Biochemist: The target is a Sphingobacterium protein containing a LuxR-type helix-turn-helix domain.

Its sequence: MPTLTKFEKLLIKKLSEGKSQREVSEELYKEGIKPNSLSSIEKYISDLRAKFGAKNMFHLGVMIGKLKV

The starting 83-residue minibinder: SKLEKRIEGRFFLMGYRIYRIASKLLKRAGASDAAIKLLDALMDELSDVFQDIENAIVALLDKAEGSSGSKKKEEEEEEEEEE

Predicted structure:
Amino acid sequence: MPTLTKFEKLLIKKLSEGKSQREVSEELYKEGIKPNSLSSIEKYISDLRAKFGAKNMFHLGVMIGKLKV
Amino acid sequence: SKLEKRIEGRFFLMGYRIYRIASKLLKRAGASDAAIKLLDALMDELSDVFQDIENAIVALLDKAEGSSGSKKKEEEEEEEEEE
């Protein structure tokens, strides 16, 4: 299993709650957590796909689901 | 595109929720570790299916939005003529 940073875990948590990337960006901004721009969030999600070797976002969701079950 | 990113977000959530629901139901039913591994293999195969679906949706949306996409030249002329 790939090692996840604290920030990556936070992103995953928010995404798993059904929040859009824009909603995640807005929440991080209001919480004072950086990075929080939409483009930064998109980049981190792309990096997560690469870290897990996910074929696509559906596959990433499956892989993340395995971590928490 | 922005639309592609929205589709990707939906597919992420679908993969996440489908797996968690299915695995929890199997575990509640007393399924063995082997049965869970079969679920894992099925989800990997389903990931390939969702790739094809995503590609098809994006291609159709590009055709509809751009009208200048894969087969757009003739349709664009007709639209510009306006009745």
């Amino acid at each position: 299993m790939p090692t996840l940073t604290k920030f990556e875990k936070l992103l995953i948590k928010k995404l798993s709650e059904g929040k859009s990337q824009r909603e995640v960006s807005e929440e991080l901004y209001k919480e004072g957590i950086k990075p929080n721009s939409l483009s930064s969030i998109e980049k981190y999600i792309s990096d997560l796909r690469a870290k897990f070797g996910a074929k696509n976002m559906f596959h990433l969701g499956v892989m993340i689901g395995k971590l928490k079950v | 595109s922005k639309l592609e990113k929205r589709i990707e977000g939906r597919f992420f959530l679908m993969g996440y929720r489908i797996y968690r629901i299915a695995s929890k139901l199997l575990k509640r039913a007393g399924a063995s570790d082997a049965a869970i591994k079969l679920l894992d293999a099925l989800m990997d195969e389903l990931s390939d299916v969702f790739q094809d679906i995503e590609n098809a949706i994006v291609a159709l949306l590009d055709k509809a939005e751009g009208s200048s996409g894969s087969k757009k030249k003739e349709e664009e002329e007709e639209e510009e003529e306006e009745e």

Where is the site?

Structural biologist: Mostly along target residues K55 to V69, a largely helical stretch, and around L15 to G18. The binder faces it with helix 1, including positions 5 to 27, and helix 2, including 40 to 54. All structures and binding changes here are computed predictions, not measurements.

Biochemist: The start is our first reference. Trial 1 makes G15->W, R17->Q, K27->I and D48->F. G15 grazes target F58, G61 and V62, R17 has no steady partner, K27 touches target V69, and D48 pairs with target K55. Is affinity gained or lost?

Structural biologist: Predicted affinity falls sharply. No reliable pose emerges, though tryptophan may crowd a space that suits glycine.

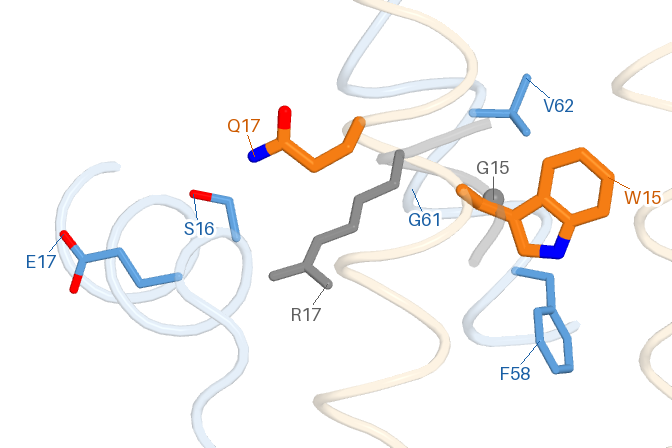
G15->W and R17->Q near target S16, F58 and V62, with old side chains gray, new ones orange and target residues blue. Dashes in these pictures mark polar contacts in a single prediction; some don't hold up in repeat predictions, and the text doesn't count them.

Biochemist: Trial 2 makes S23->N, L46->T, F50->R and E54->K. L46 and F50 lie against target F58; S23 and E54 graze target V69 and N56, respectively. Should I expect binding to change?

Structural biologist: Yes, expect it to be much worse. The pose is uncertain, but polar replacements probably suit target F58's ring poorly.

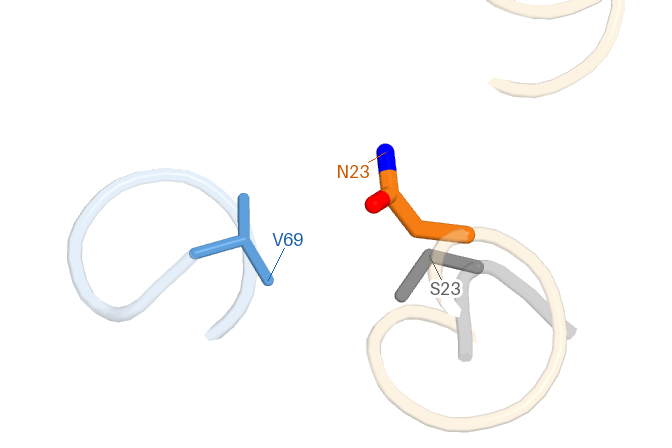
S23->N beside target V69.

Biochemist: Trial 3 makes E8->K, Y16->H and R20->A. E8 touches target M57, Y16 spans target S16, G61, I64 and G65, and R20 meets target G65 and V69. Better or worse binding?

Structural biologist: Worse, as modelled. H16 loses target G65 and A20 holds nothing steadily, suggesting the smaller side chains cover too little.

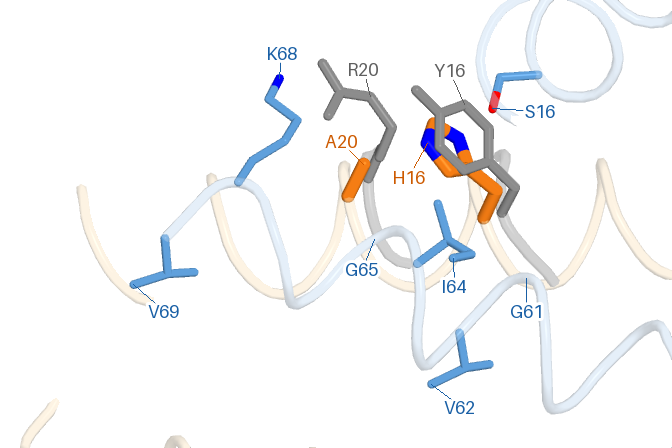
Y16->H and R20->A near target G61, G65 and V69.

Biochemist: Trial 4 makes F12->L, D40->E and S47->A. F12 sits among target L15, M57, L60, G61 and I64, D40 meets target K66, and S47 contacts target N56, F58 and H59. Good idea or bad?

Structural biologist: Bad; predicted binding drops. E40 and A47 keep their partners, but L12 misses target I64, perhaps underfilling that hydrophobic patch.

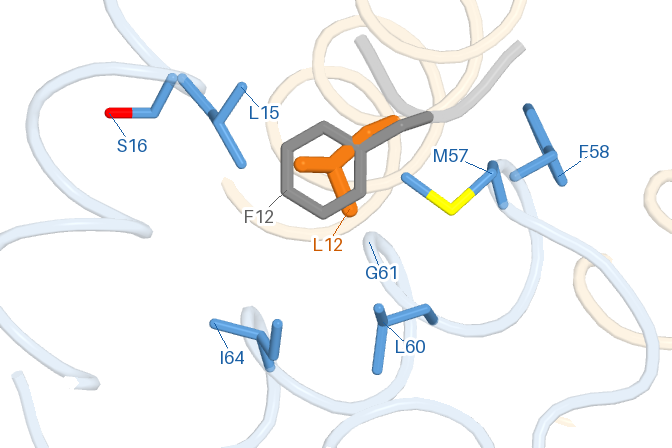
F12->L among target L15, M57, L60 and I64.

Biochemist: Trial 5 makes E8->G, M43->H, S47->I and F50->A. E8 touches target M57; the others all touch target F58. Does affinity rise or fall?

Structural biologist: It falls steeply in the prediction. H43 loses target F58, and G8 only skims target M57. Thinner hydrophobic packing and a helix loosened by glycine could both contribute.

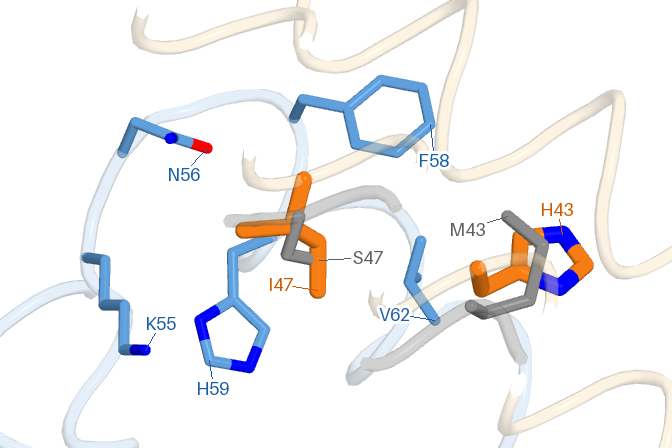
S47->I and M43->H near target F58, H59 and V62.

Biochemist: Trial 6 makes E8->K, F12->D, Y16->F and R20->K, whose original residues line the target from M57 to V69. Does binding stay intact?

Structural biologist: It is predicted to worsen greatly. D12 hydrogen-bonds to target Q21 but keeps only M57 of the hydrophobic patch, which probably disfavors charge. F16 retains tyrosine's partners.

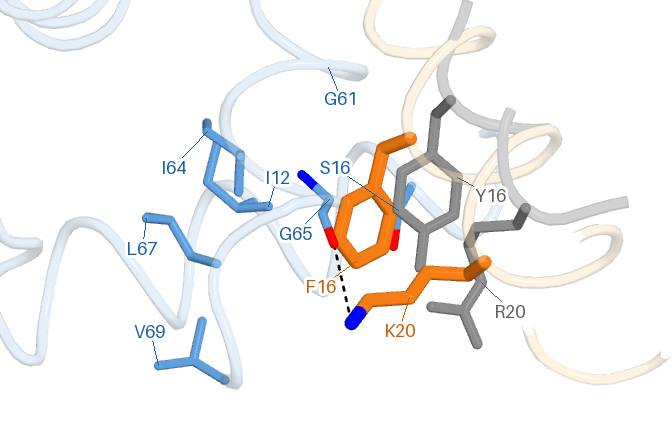
Y16->F and R20->K near target S16, I64 and G65.

Biochemist: Trial 7 makes M14->L, S23->Y and S47->A. M14 and S47 touch target F58, while S23 grazes target V69. Would it bind better or worse?

Structural biologist: Better, by prediction, and this becomes the reference. Y23 rests against target V69, L14 and A47 keep their contacts, and D40 gains a salt bridge to target K66. Tyrosine's reach may help, though no mutation is isolated.

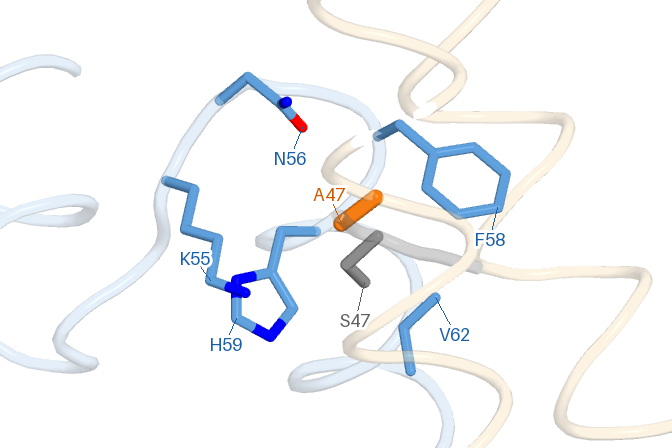
S47->A near target N56, F58 and H59.

Biochemist: Trial 8 makes G9->M, L13->M, D44->V and F50->M. G9 lacks steady contacts, L13 touches target S16 and G18, D44 hydrogen-bonds to target K55 and H59, and F50 meets target F58. Good or bad for binding?

Structural biologist: Good; computed affinity rises, and all four carry forward. M9 reaches target Q21, I45 and M57, while M13 and M50 keep target G18 and F58. Added packing may outweigh the hydrogen bonds V44 gives up.

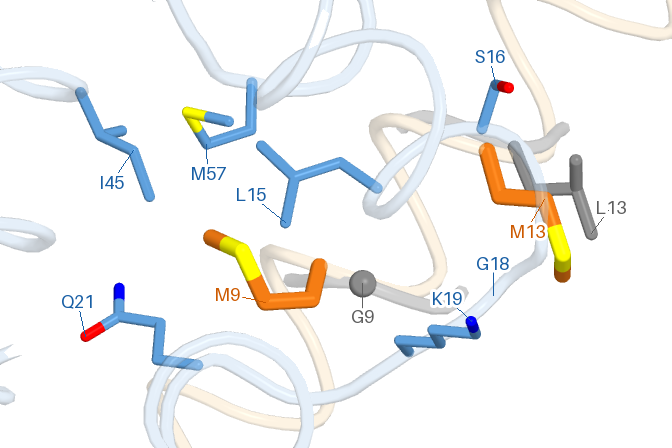
L13->M and G9->M near target G18, Q21, I45 and M57.

Biochemist: Trial 9 makes K5->R, I18->L, D48->P and E83->Q. K5 and D48 form salt bridges with target E42 and K55, I18 grazes target F58, and terminal E83 has no steady partner. Gain or loss?

Structural biologist: A predicted gain, giving a new reference. R5 keeps its bridge and also lies against target Q21 and E42, and L18 settles onto target F58. That plausibly offsets the bridge P48 loses.

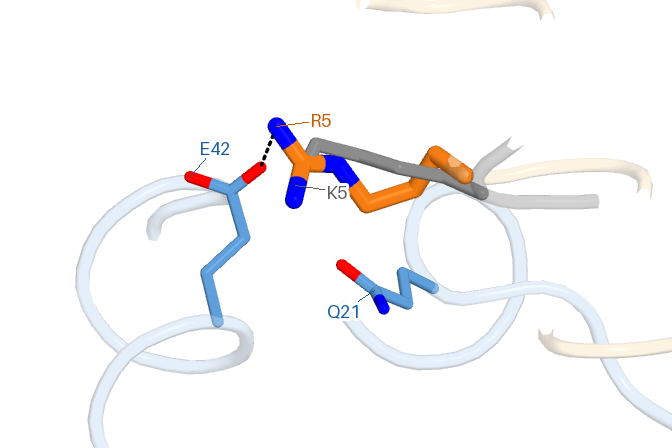
K5->R beside target Q21 and E42.

Biochemist: Trial 10 makes F12->N, Y19->L and P48->Q. F12 occupies the hydrophobic patch, Y19 covers target V62, G65 and K66, and P48 skims target N56. Should binding change?

Structural biologist: Yes, it is expected to weaken greatly. There is no dependable pose to inspect, but losing two aromatic rings is a plausible cause.

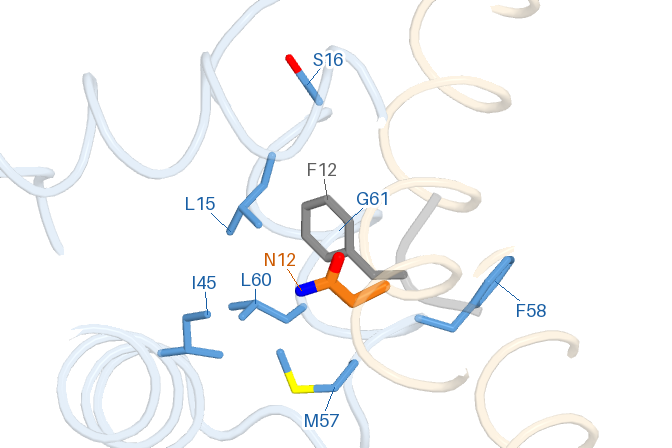
F12->N among target L15, M57 and L60.

Biochemist: Trial 11 makes R5->L, F11->L, Y16->N and D40->L. R5 and D40 pair with target E42 and K66, F11 grazes target M57 and F58, and Y16 stretches across target S16, G61, I64, G65 and K68. Stronger or weaker?

Structural biologist: Far weaker, as modelled. Both salt bridges vanish and N16 retains only target G61, probably outweighing L11's closer contact with target F58.

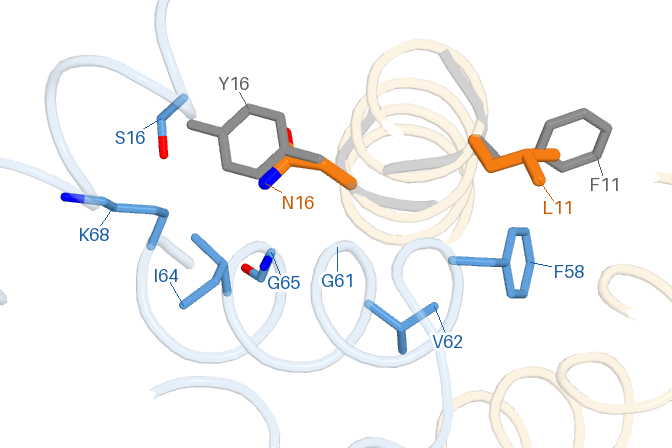
Y16->N and F11->L near target F58, G61 and I64.

Biochemist: Trial 12 makes F12->V, Y19->E and Q51->F. F12 fills the patch, Y19 covers target V62, and Q51 hydrogen-bonds to target N56. Good idea or bad?

Structural biologist: Bad; predicted binding plunges. The placement is unresolved, but valine may be too short and glutamate too polar to replace those rings.

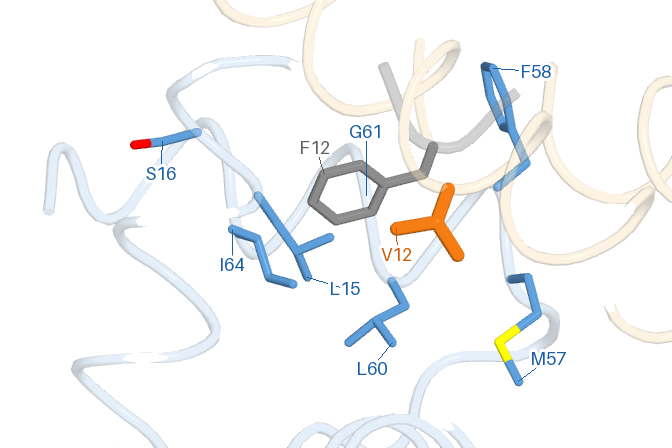
F12->V among target L15, L60 and I64.

Biochemist: Trial 13 makes F12->R, M13->L, D40->N and L46->N. The originals touch the target's hydrophobic patch, G18, K66 and F58, respectively. What happens to affinity?

Structural biologist: A large loss is predicted. R12 keeps only target M57, N40 lacks the salt bridge, and N46 leaves target F58. Arginine's bulk seems no substitute for a nonpolar ring.

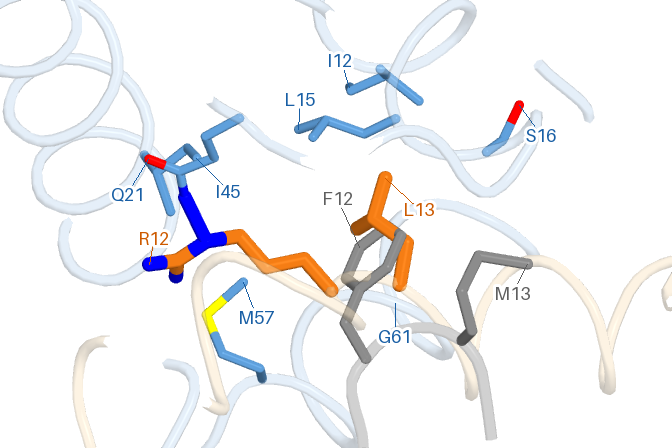
F12->R and M13->L near target L15 and M57.

Biochemist: Trial 14 makes E8->A, F11->M, Y16->F and Y19->Q. E8 and F11 sit by target M57, and both tyrosines touch target G65. Is binding preserved?

Structural biologist: It changes for the worse in the prediction. Q19 keeps its partners, but F16 loses target K68 and a backbone hydrogen bond to target G61, and Y23 leaves target V69. Packing there may be looser.

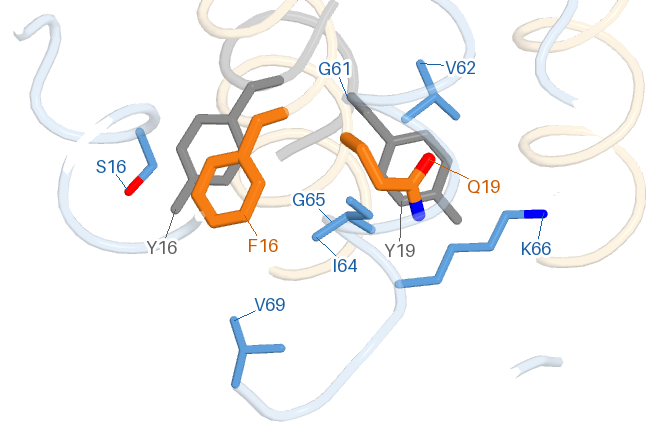
Y16->F and Y19->Q near target G61, G65 and K66.

Biochemist: Trial 15 makes E8->K, Y19->L, L46->F and A47->M. The originals' partners include target M57, V62, F58 and N56, respectively. Better or worse?

Structural biologist: Much worse, by prediction. F46 loses target F58, and M47 gains packing but loses the backbone hydrogen bond to target N56. Extra bulk may displace helix 2.

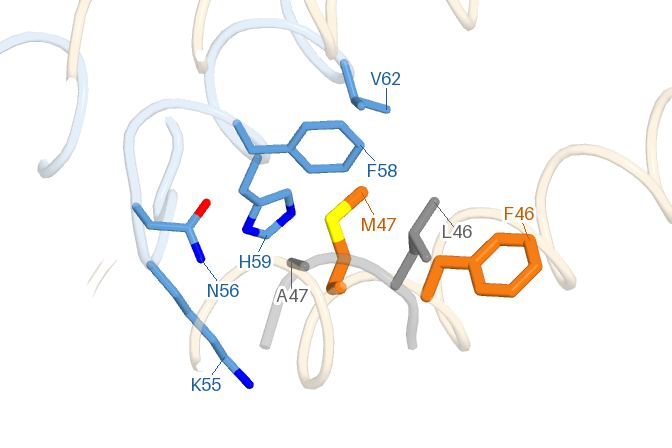
A47->M and L46->F near target N56, F58 and H59.

Biochemist: Trial 16 makes R5->A, F12->L and R20->K. R5 pairs with target E42, F12 fills the patch, and R20 hydrogen-bonds to target K68's backbone. Good or bad?

Structural biologist: Bad; computed binding drops. K20 finds other backbone partners, but A5 loses the bridge and L12 keeps only target M57 and L60, again suggesting underfilling.

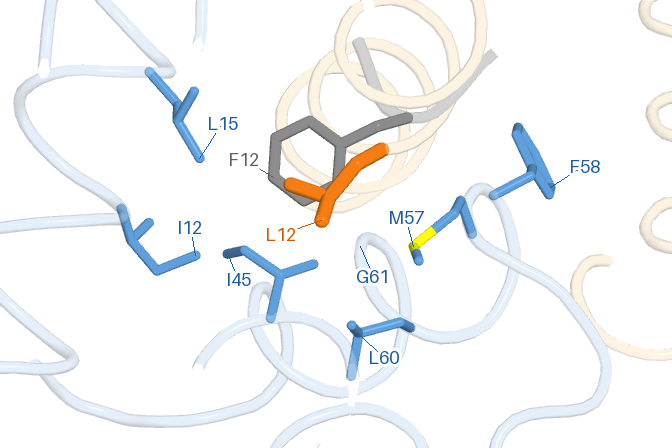
F12->L near target L15, M57 and L60.

Biochemist: Which design comes out best?

Structural biologist: Trial 9's, which also carries the mutations of trials 7 and 8. It is predicted to bind far better than the start, in a confidently modelled pose.

Its sequence: SKLERRIEMRFFMLGYRLYRIAYKLLKRAGASDAAIKLLDALMVELAPVMQDIENAIVALLDKAEGSSGSKKKEEEEEEEEEQ

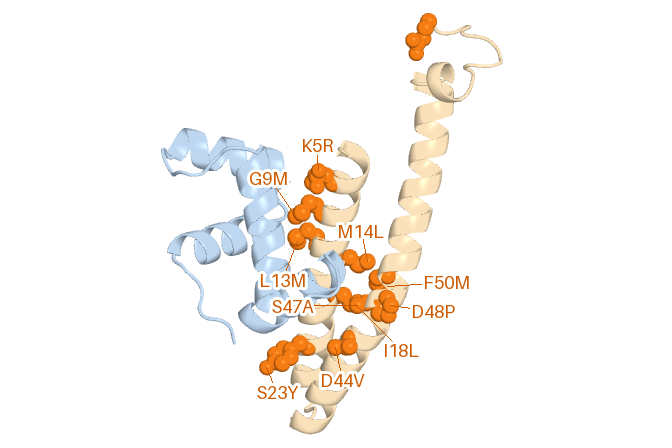
The final complex, with the target pale blue, the binder pale orange and side chains that differ from the start as orange spheres.

Biochemist: What does this target want from a binder?

Structural biologist: The mutations come in groups, so individual roles are inferred. On binder helix 1, the predictions favor aromatic rings: F12 in the hydrophobic patch, and Y16, Y19 and Y23 along target G61 to V69. They favor nonpolar L14, L18, L46 and M50 around target F58, a long M9 near target Q21, and a small residue at binder position 47. At the edges, R5 and D40 complement target E42 and K66, while R20 and Q51 supply hydrogen bonds.

They argue against shrinking or charging F12, trimming the tyrosines, putting polar groups around target F58, or adding bulk at binder positions 15, 46 and 47.